Mutational Analysis of a Minibinder against a Zhouia PAS Domain-Containing Protein

The starting design was a 68-residue helical minibinder modelled against a PAS domain-containing protein from Zhouia, whose sequence here may represent a single domain. All structures and effects on binding were computed by a model, not measured.

Target: MKTLKSSGAPLVCWDIYGSFMKDQTNLINKQNDLEVLSYLKKLNRWKTDIHSIVDQVHYDALVLTDTKQEIKWISKGFKQMTGYSIKNTIGRKPKFLQGKDTCPTTLNFIRRMLREQVPFSAKLTNYRKNGEAYHCQINVIPLKNNQNRTTHFIALENETQYNR

Starting design: DEEEELEALLNPLMNMLEDGDDDDDADDEDEDEDMEAMFSAFDPETARELRRLYRRYRRRRYGLRALQ

Modelled complex:
């Protein structure tokens, strides 16, 4: 939690302006994401109430994958977070974001949870297109259809400072 | 009715391509490739309809510039 008193120099003005502009962009991006997800819910007949979940939480990025972990849709925030274009992301598995410092134990945990088709959270190190490492908290939710079959997973992602 | 829903989906998909008001040379070919990638992630029937609607949108936008 940050207070407006965290700095007392001209940088305070920059922080306030940046925060305001980020808030407006986040609102527009979230509304756009909710519109896409609403249509995807209808097309895939998802019973999972993803709209309420996404609307109520903060996230930097969204990633939708199928049961083979192939990416089917990404939010604009995902492009901004990773630096990868839409055309170079759709159809790939998210493992292309991993690198030398991505913890294998965490990857095994993620693999197991995806196989079990349960909601889960994890923290991992990923890499942007430019090679910069970043730390990411993911919250993954299986999306089930009218027949109670998981058809997709959605990951709500937040860039974090470090694994603390 | 279904066409209206798919046409409404087209707008938020296109919004993913915009990076604010920056009018760097709009690279229409890169945007078309990104849109095609997104369309191809849908079932074939939906993808075909989205492509058709996107082409119609492009013609209207392009045609307005060409009206003299």
């Amino acid at each position: 939690m940050k207070t407006l008193k965290s700095s007392g120099a001209p940088l305070v003005c920059w922080d306030i302006y940046g925060s305001f502009m980020k808030d407006q962009t986040n609102l527009i991006n979230k509304q756009n994401d909710l519109e896409v997800l609403s249509y995807l819910k209808k097309l895939n007949r998802w019973k999972t109430d993803i709209h309420s979940i996404v609307d109520q939480v903060h996230y930097d990025a969204l990633v939708l994958t199928d049961t083979k972990q192939e990416i089917k849709w990404i939010s604009k925030g995902f492009k901004q977070m990773t630096g990868y274009s839409i055309k170079n992301t759709i159809g790939r598995k998210p493992k292309f974001l991993q690198g030398k410092d991505t913890c294998p134990t965490t990857l095994n945990f993620i693999r197991r949870m995806l196989r079990e088709q349960v909601p889960f959270s994890a923290k991992l190190t990923n890499y942007r297109k430019n090679g910069e490492a970043y730390h990411c908290q993911i919250n993954v939710i299986p999306l089930k259809n009218n027949q109670n079959r998981t058809t997709h997973f959605i990951a709500l992602e937040n860039e974090t400072q470090y694994n603390r | 009715d279904e066409e209206e829903e798919l046409e409404a989906l087209l707008n938020p998909l296109m919004n993913m391509l915009e990076d604010g008001d920056d009018d760097d040379d709009a690279d229409d070919e890169d945007e078309d490739e990104d849109m095609e990638a997104m369309f191809s992630a849908f079932d074939p029937e939906t993808a075909r309809e989205l492509r058709r609607l996107y082409r119609r949108y492009r013609r209207r936008r392009y045609g307005l510039r060409a009206l003299q």

The binder's first helix lay along the target helix bearing N32, E35, V36, Y39 and K42, and binder M16 reached the target strand at W73 and I74. Its second helix covered target I86, K87, I90 and K72, and binder F42, in the following loop, rested on target L40 and L43. Each design was made from the best so far, the incumbent, and compared with it.

(1) The first design combined P12A and L17V in helix 1. Binder P12 had touched target E35 and V36 and made a backbone hydrogen bond to N32, while binder L17 had only grazed target K79 and I86. With these mutations, predicted binding went up, and the design became the incumbent. A12 lay against target N32 and E35, and V17 met target I86 and made a backbone hydrogen bond to K79. Elsewhere in the binder, N15 and T46 gained contacts, while L13 lost target V36 and M16 lost target I86. Removing proline may have let the helix settle more regularly, but neither mutation was tested alone.

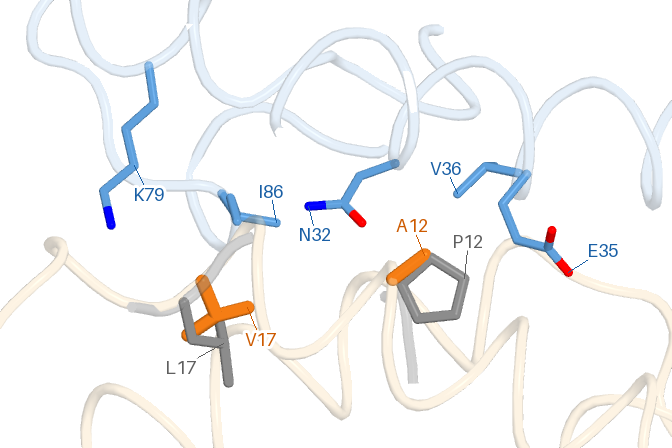
P12A and L17V beside target N32, E35, V36, K79 and I86, with old side chains gray, new ones orange and target residues blue. Each close-up shows one of several predicted models, with close polar atoms joined by dashes; some don't hold up in repeat predictions, and the text doesn't count them.

(2) D34L in helix 2 was paired with D43Y in the following loop. Binder D34 had rested on target I86 and hydrogen-bonded to the backbone of K87, and binder D43 had touched target L43. The pair was expected to weaken the complex greatly and was discarded. The binder could no longer be placed reliably. Leucine's side chain cannot accept a hydrogen bond, which offered one explanation, although D43Y may have contributed.

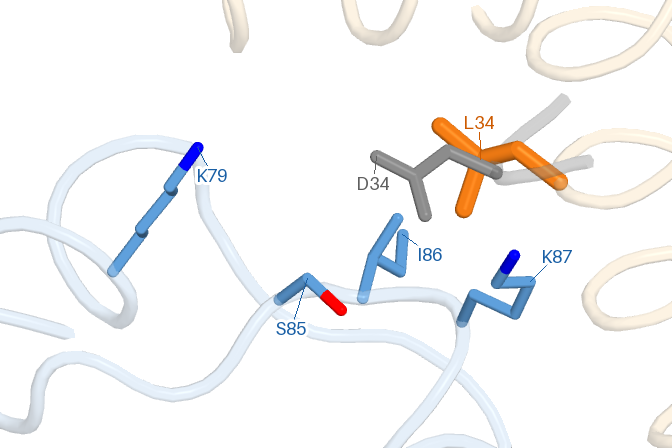
D34L with target K79, S85, I86 and K87.

(3) L9I altered a helix 1 leucine that lay against target V36 and Y39. Given this mutation, the model expected essentially unaltered binding, and the incumbent stayed. I9 kept target Y39 but exchanged V36 for E35, and binder A37 lost contact with target K87. The site apparently tolerated a differently branched hydrophobic side chain of the same size.

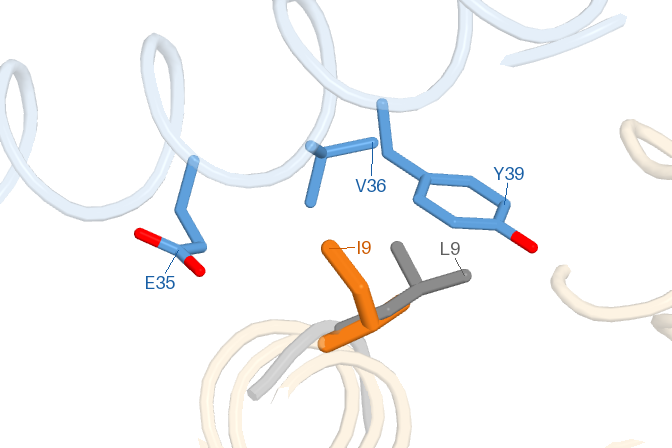
L9I with target E35, V36 and Y39.

(4) D34W alone replaced the aspartate that contacted target I86 and the K87 backbone. Its predicted effect was strongly unfavorable for binding, and D34 was retained. No dependable bound arrangement emerged. Tryptophan is much bulkier than aspartate and, like leucine, cannot reproduce its hydrogen bond, so both designs suggested a need for a compact acceptor here.

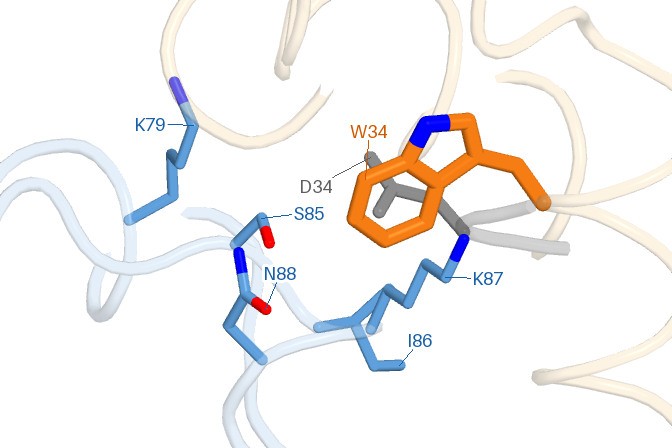
D34W with target K79, S85, I86, K87 and N88.

(5) A41I changed a helix 2 residue touching target K72, and D43M changed the loop residue touching target L43. When binding was computed for this design, the result was a loss relative to the incumbent, and neither mutation was kept. I41 reached target W73 as well as K72, but M43 scarcely met target L43, and binder A37 lost target I90. The larger residue at position 41 may have displaced helix 2, though the two effects could not be separated.

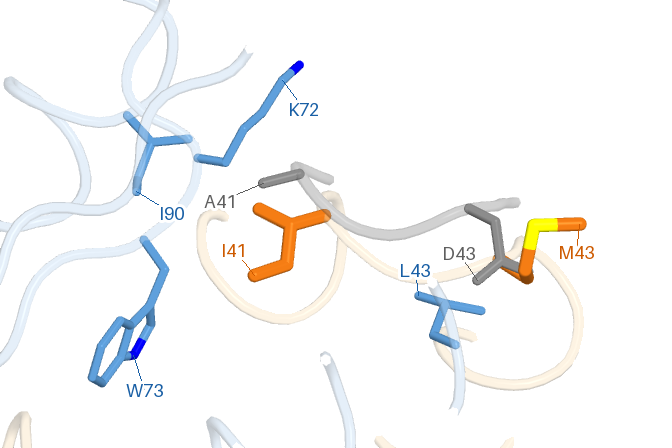
A41I and D43M with target L43, K72, W73 and I90.

(6) M16I replaced a helix 1 methionine that, in the incumbent, lay against target W73 and S75. With this mutation on the binder, predicted binding rose, making the design the new incumbent. I16 preserved both contacts and added target N32 and K76, while binder L13 regained target V36. The branched, less flexible isoleucine probably fitted more snugly between the target's helix and strand.

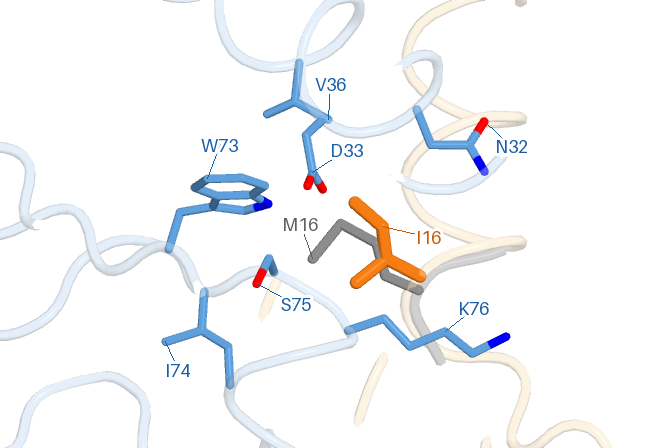
M16I with target N32, D33, V36, W73, I74, S75 and K76.

(7) E5R and I16Q were introduced together in helix 1. Binder E5 had formed a salt bridge with target K42, and binder I16 had contacted target N32, W73, S75 and K76. The mutations were expected to weaken the complex and were dropped. R5 placed a positive charge near that of target K42. Q16 hydrogen-bonded to target D33 and W73 and still touched W73 and K76, but not N32 or S75, and binder V17 lost its bond to target K79. Charge repulsion, poorer packing or both may have outweighed the new hydrogen bonds.

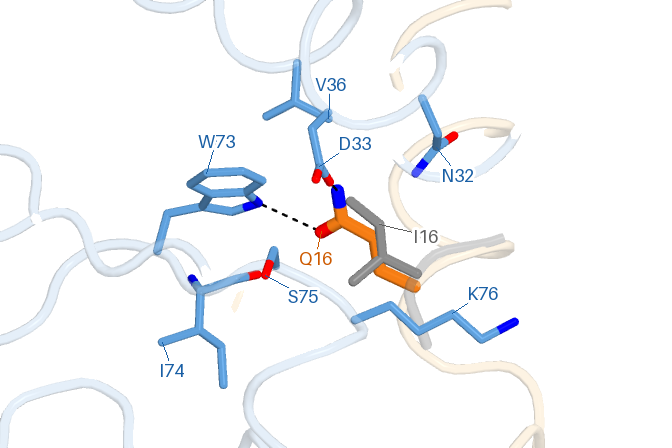
I16Q with target N32, D33, V36, W73, I74, S75 and K76.

(8) A8R changed a helix 1 alanine touching target E35, and D21N changed a loop residue without a stable target partner. Given the pair, the model expected much the same binding, so the incumbent stood. R8 added a salt bridge to target E35, and binder T46 hydrogen-bonded to target Y39. Such polar contacts may have done little more than repay the cost of displacing water.

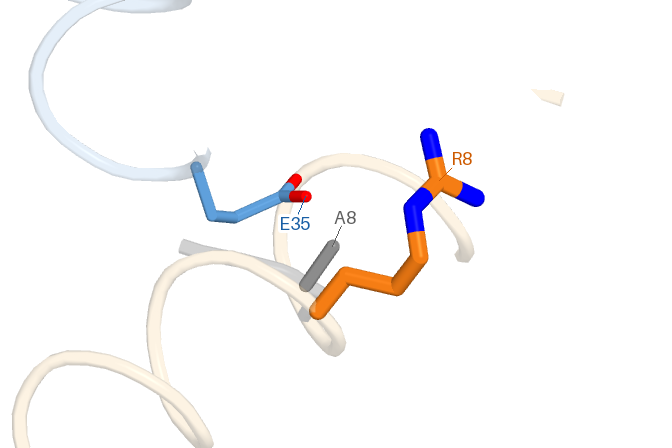
A8R with target E35.

(9) E33D shortened a helix 2 glutamate that lay against target K87 and formed a salt bridge with it. The computed effect was approximately neutral for binding, and E33 remained. D33 preserved both interactions, suggesting that the flexible lysine could accommodate either acid.

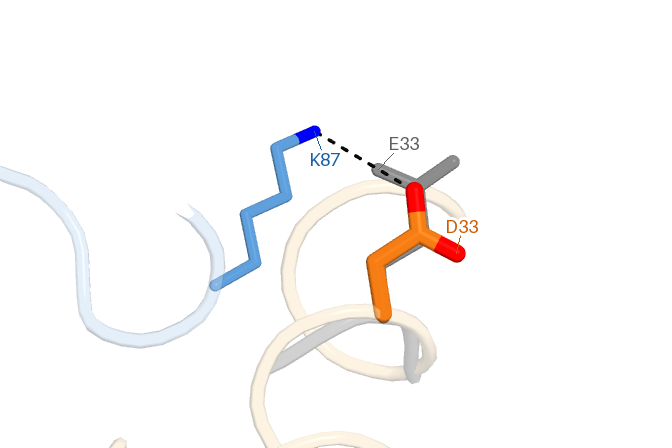
E33D with target K87.

(10) A8R returned, now with A26I in helix 2. Binder A8 had touched target E35, whereas A26 had made no lasting contact. Modelled binding showed near parity with the incumbent, which was retained. The salt bridge from R8 to target E35 and the hydrogen bond from binder T46 to target Y39 reappeared, and I26 found no partner. Again, additional polar contacts brought no evident benefit.

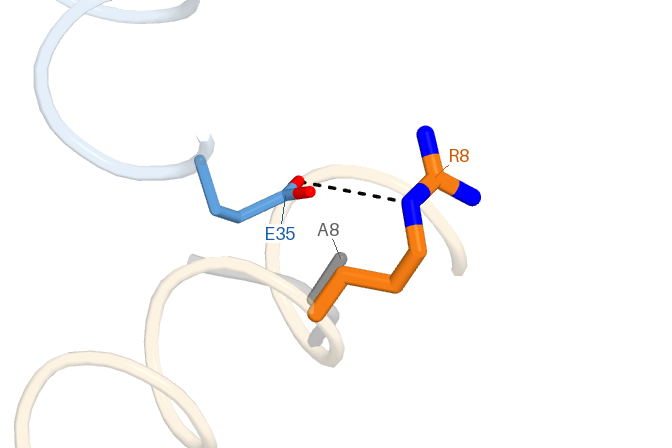
A8R beside target E35.

(11) D30E accompanied E33D in helix 2. Binder E33 was paired with target K87, while D30, which had bridged to that lysine in the starting design, no longer held a consistent contact. With both mutations, predicted binding stayed roughly flat, and neither was adopted. D33 maintained the salt bridge and E30 remained unengaged, so conserving charge appeared to conserve the interface.

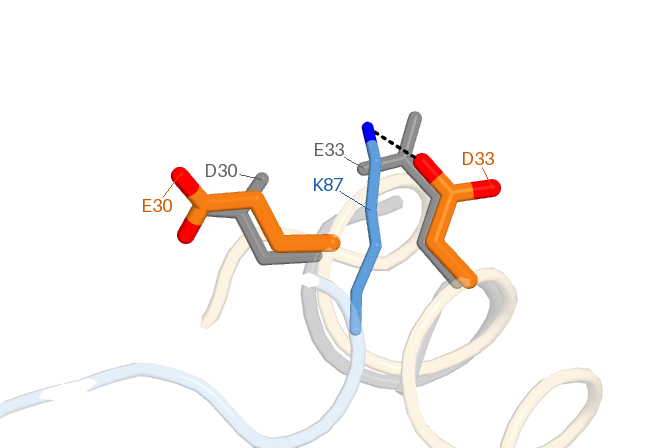
E33D and D30E with target K87.

(12) D30E was then made alone, lengthening an aspartate that lacked a regular target partner. It was expected to leave the complex essentially unchanged and was not carried forward. E30 brushed target S85 and K87, probably too lightly to matter.

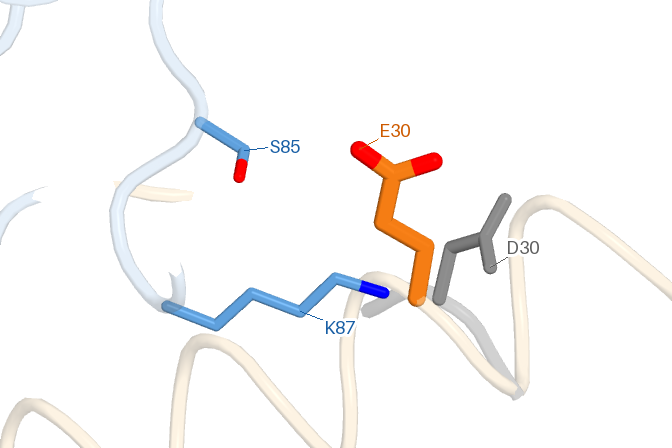
D30E with target S85 and K87.

(13) D28E and D30E lengthened two helix 2 aspartates, neither in persistent contact with the target. Given these mutations, the model expected binding that was little altered, and the incumbent stayed. E28 remained unengaged, and E30 again only skimmed target S85 and K87, consistent with both lying outside the main interface.

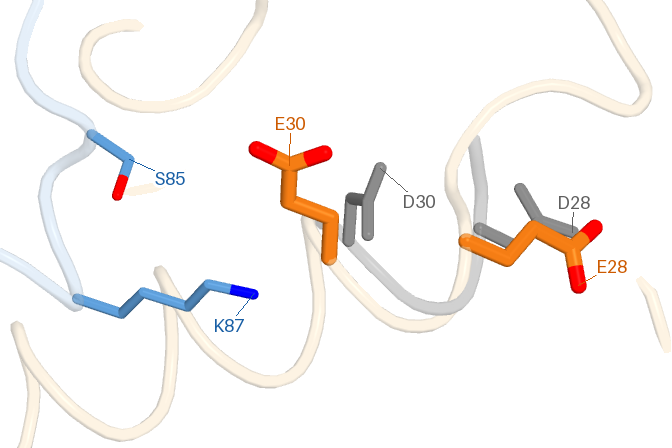
D30E and D28E with target S85 and K87.

(14) E49T replaced a helix 3 glutamate that had no settled contact with the target. Its predicted effect on binding was about neutral, and E49 was kept. T49 likewise found no partner. Nearby, binder T46 gained the hydrogen bond to target Y39, which once more seemed to add little.

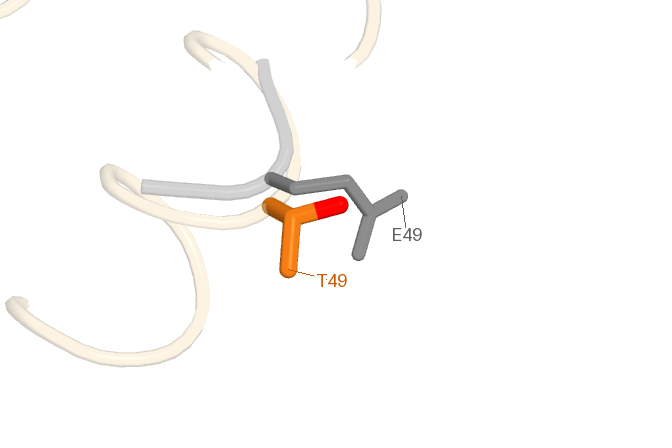
E49T, with no target residue near enough to be drawn.

(15) D19G and D23S removed two acids from the loop after helix 1. Binder D19 had formed a salt bridge with target K79, and D23 had lacked a stable partner. Computed binding was on a par with the incumbent, which remained in place. G19 only grazed target K76, and S23 stayed unengaged. The lost salt bridge was therefore probably dispensable, perhaps because it came from a mobile loop.

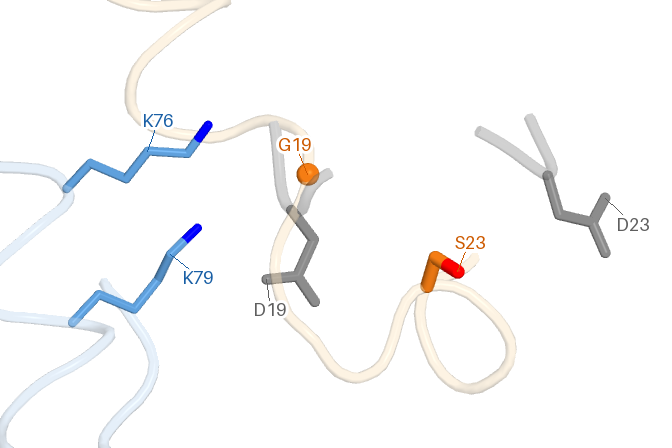
D19G and D23S with target K76 and K79.

(16) L9K put a charge in place of the helix 1 leucine resting on target V36 and Y39. With this mutation, predicted binding fell far below the incumbent's, and L9 was retained. K9 formed a salt bridge with target E35 and kept Y39 but left V36. Binder M38 gained target I74, yet the hydrogen bonds from binder N15 to target N32 and from binder V17 to target K79 disappeared. Since L9I had also given up V36 without penalty, the likelier cause was a charge in a hydrophobic site, which may have shifted helix 1.

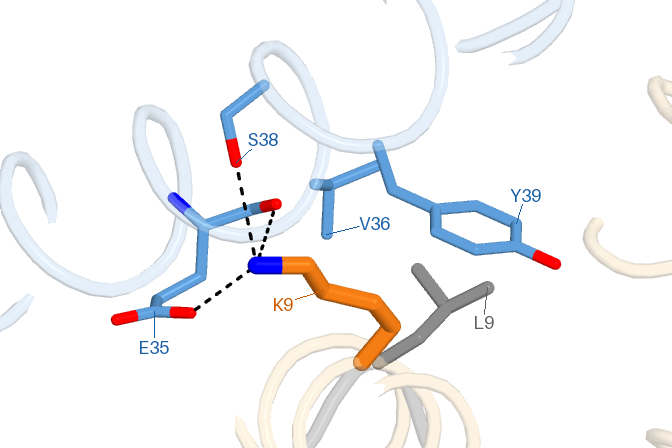
L9K with target E35, V36, S38 and Y39.

The best design overall was design 6, carrying P12A, L17V and M16I. It was predicted to bind far better than the starting design, and its interface was modelled with confidence.

Final design: DEEEELEALLNALMNIVEDGDDDDDADDEDEDEDMEAMFSAFDPETARELRRLYRRYRRRRYGLRALQ

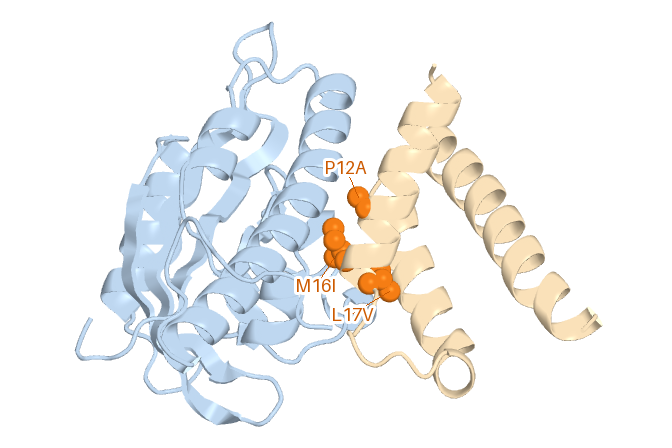
The whole final complex, with the target pale blue, the binder pale orange and the side chains changed by P12A, M16I and L17V as orange spheres.

Overall, the predictions favored a binder whose first helix presented compact hydrophobic side chains: leucine or isoleucine at position 9 against target Y39, isoleucine at 16 between target N32 and W73, and alanine at 12 together with valine at 17. In helix 2 they favored aspartate at 34, resting on target I86 and bonding to the K87 backbone, while either acid at 33 served to pair with K87. Binder A37, M38, A41 and F42 completed the nonpolar face, though none was tested individually.

The predictions argued most strongly against lysine at binder position 9 and a bulky hydrophobic residue at 34. They also disfavored arginine at 5 combined with glutamine at 16, and isoleucine at 41 combined with methionine at 43. Adding or removing peripheral salt bridges at positions 8 and 19 made little difference, so modelled binding appeared to rest chiefly on close hydrophobic fit and a well-placed hydrogen bond to the target's backbone.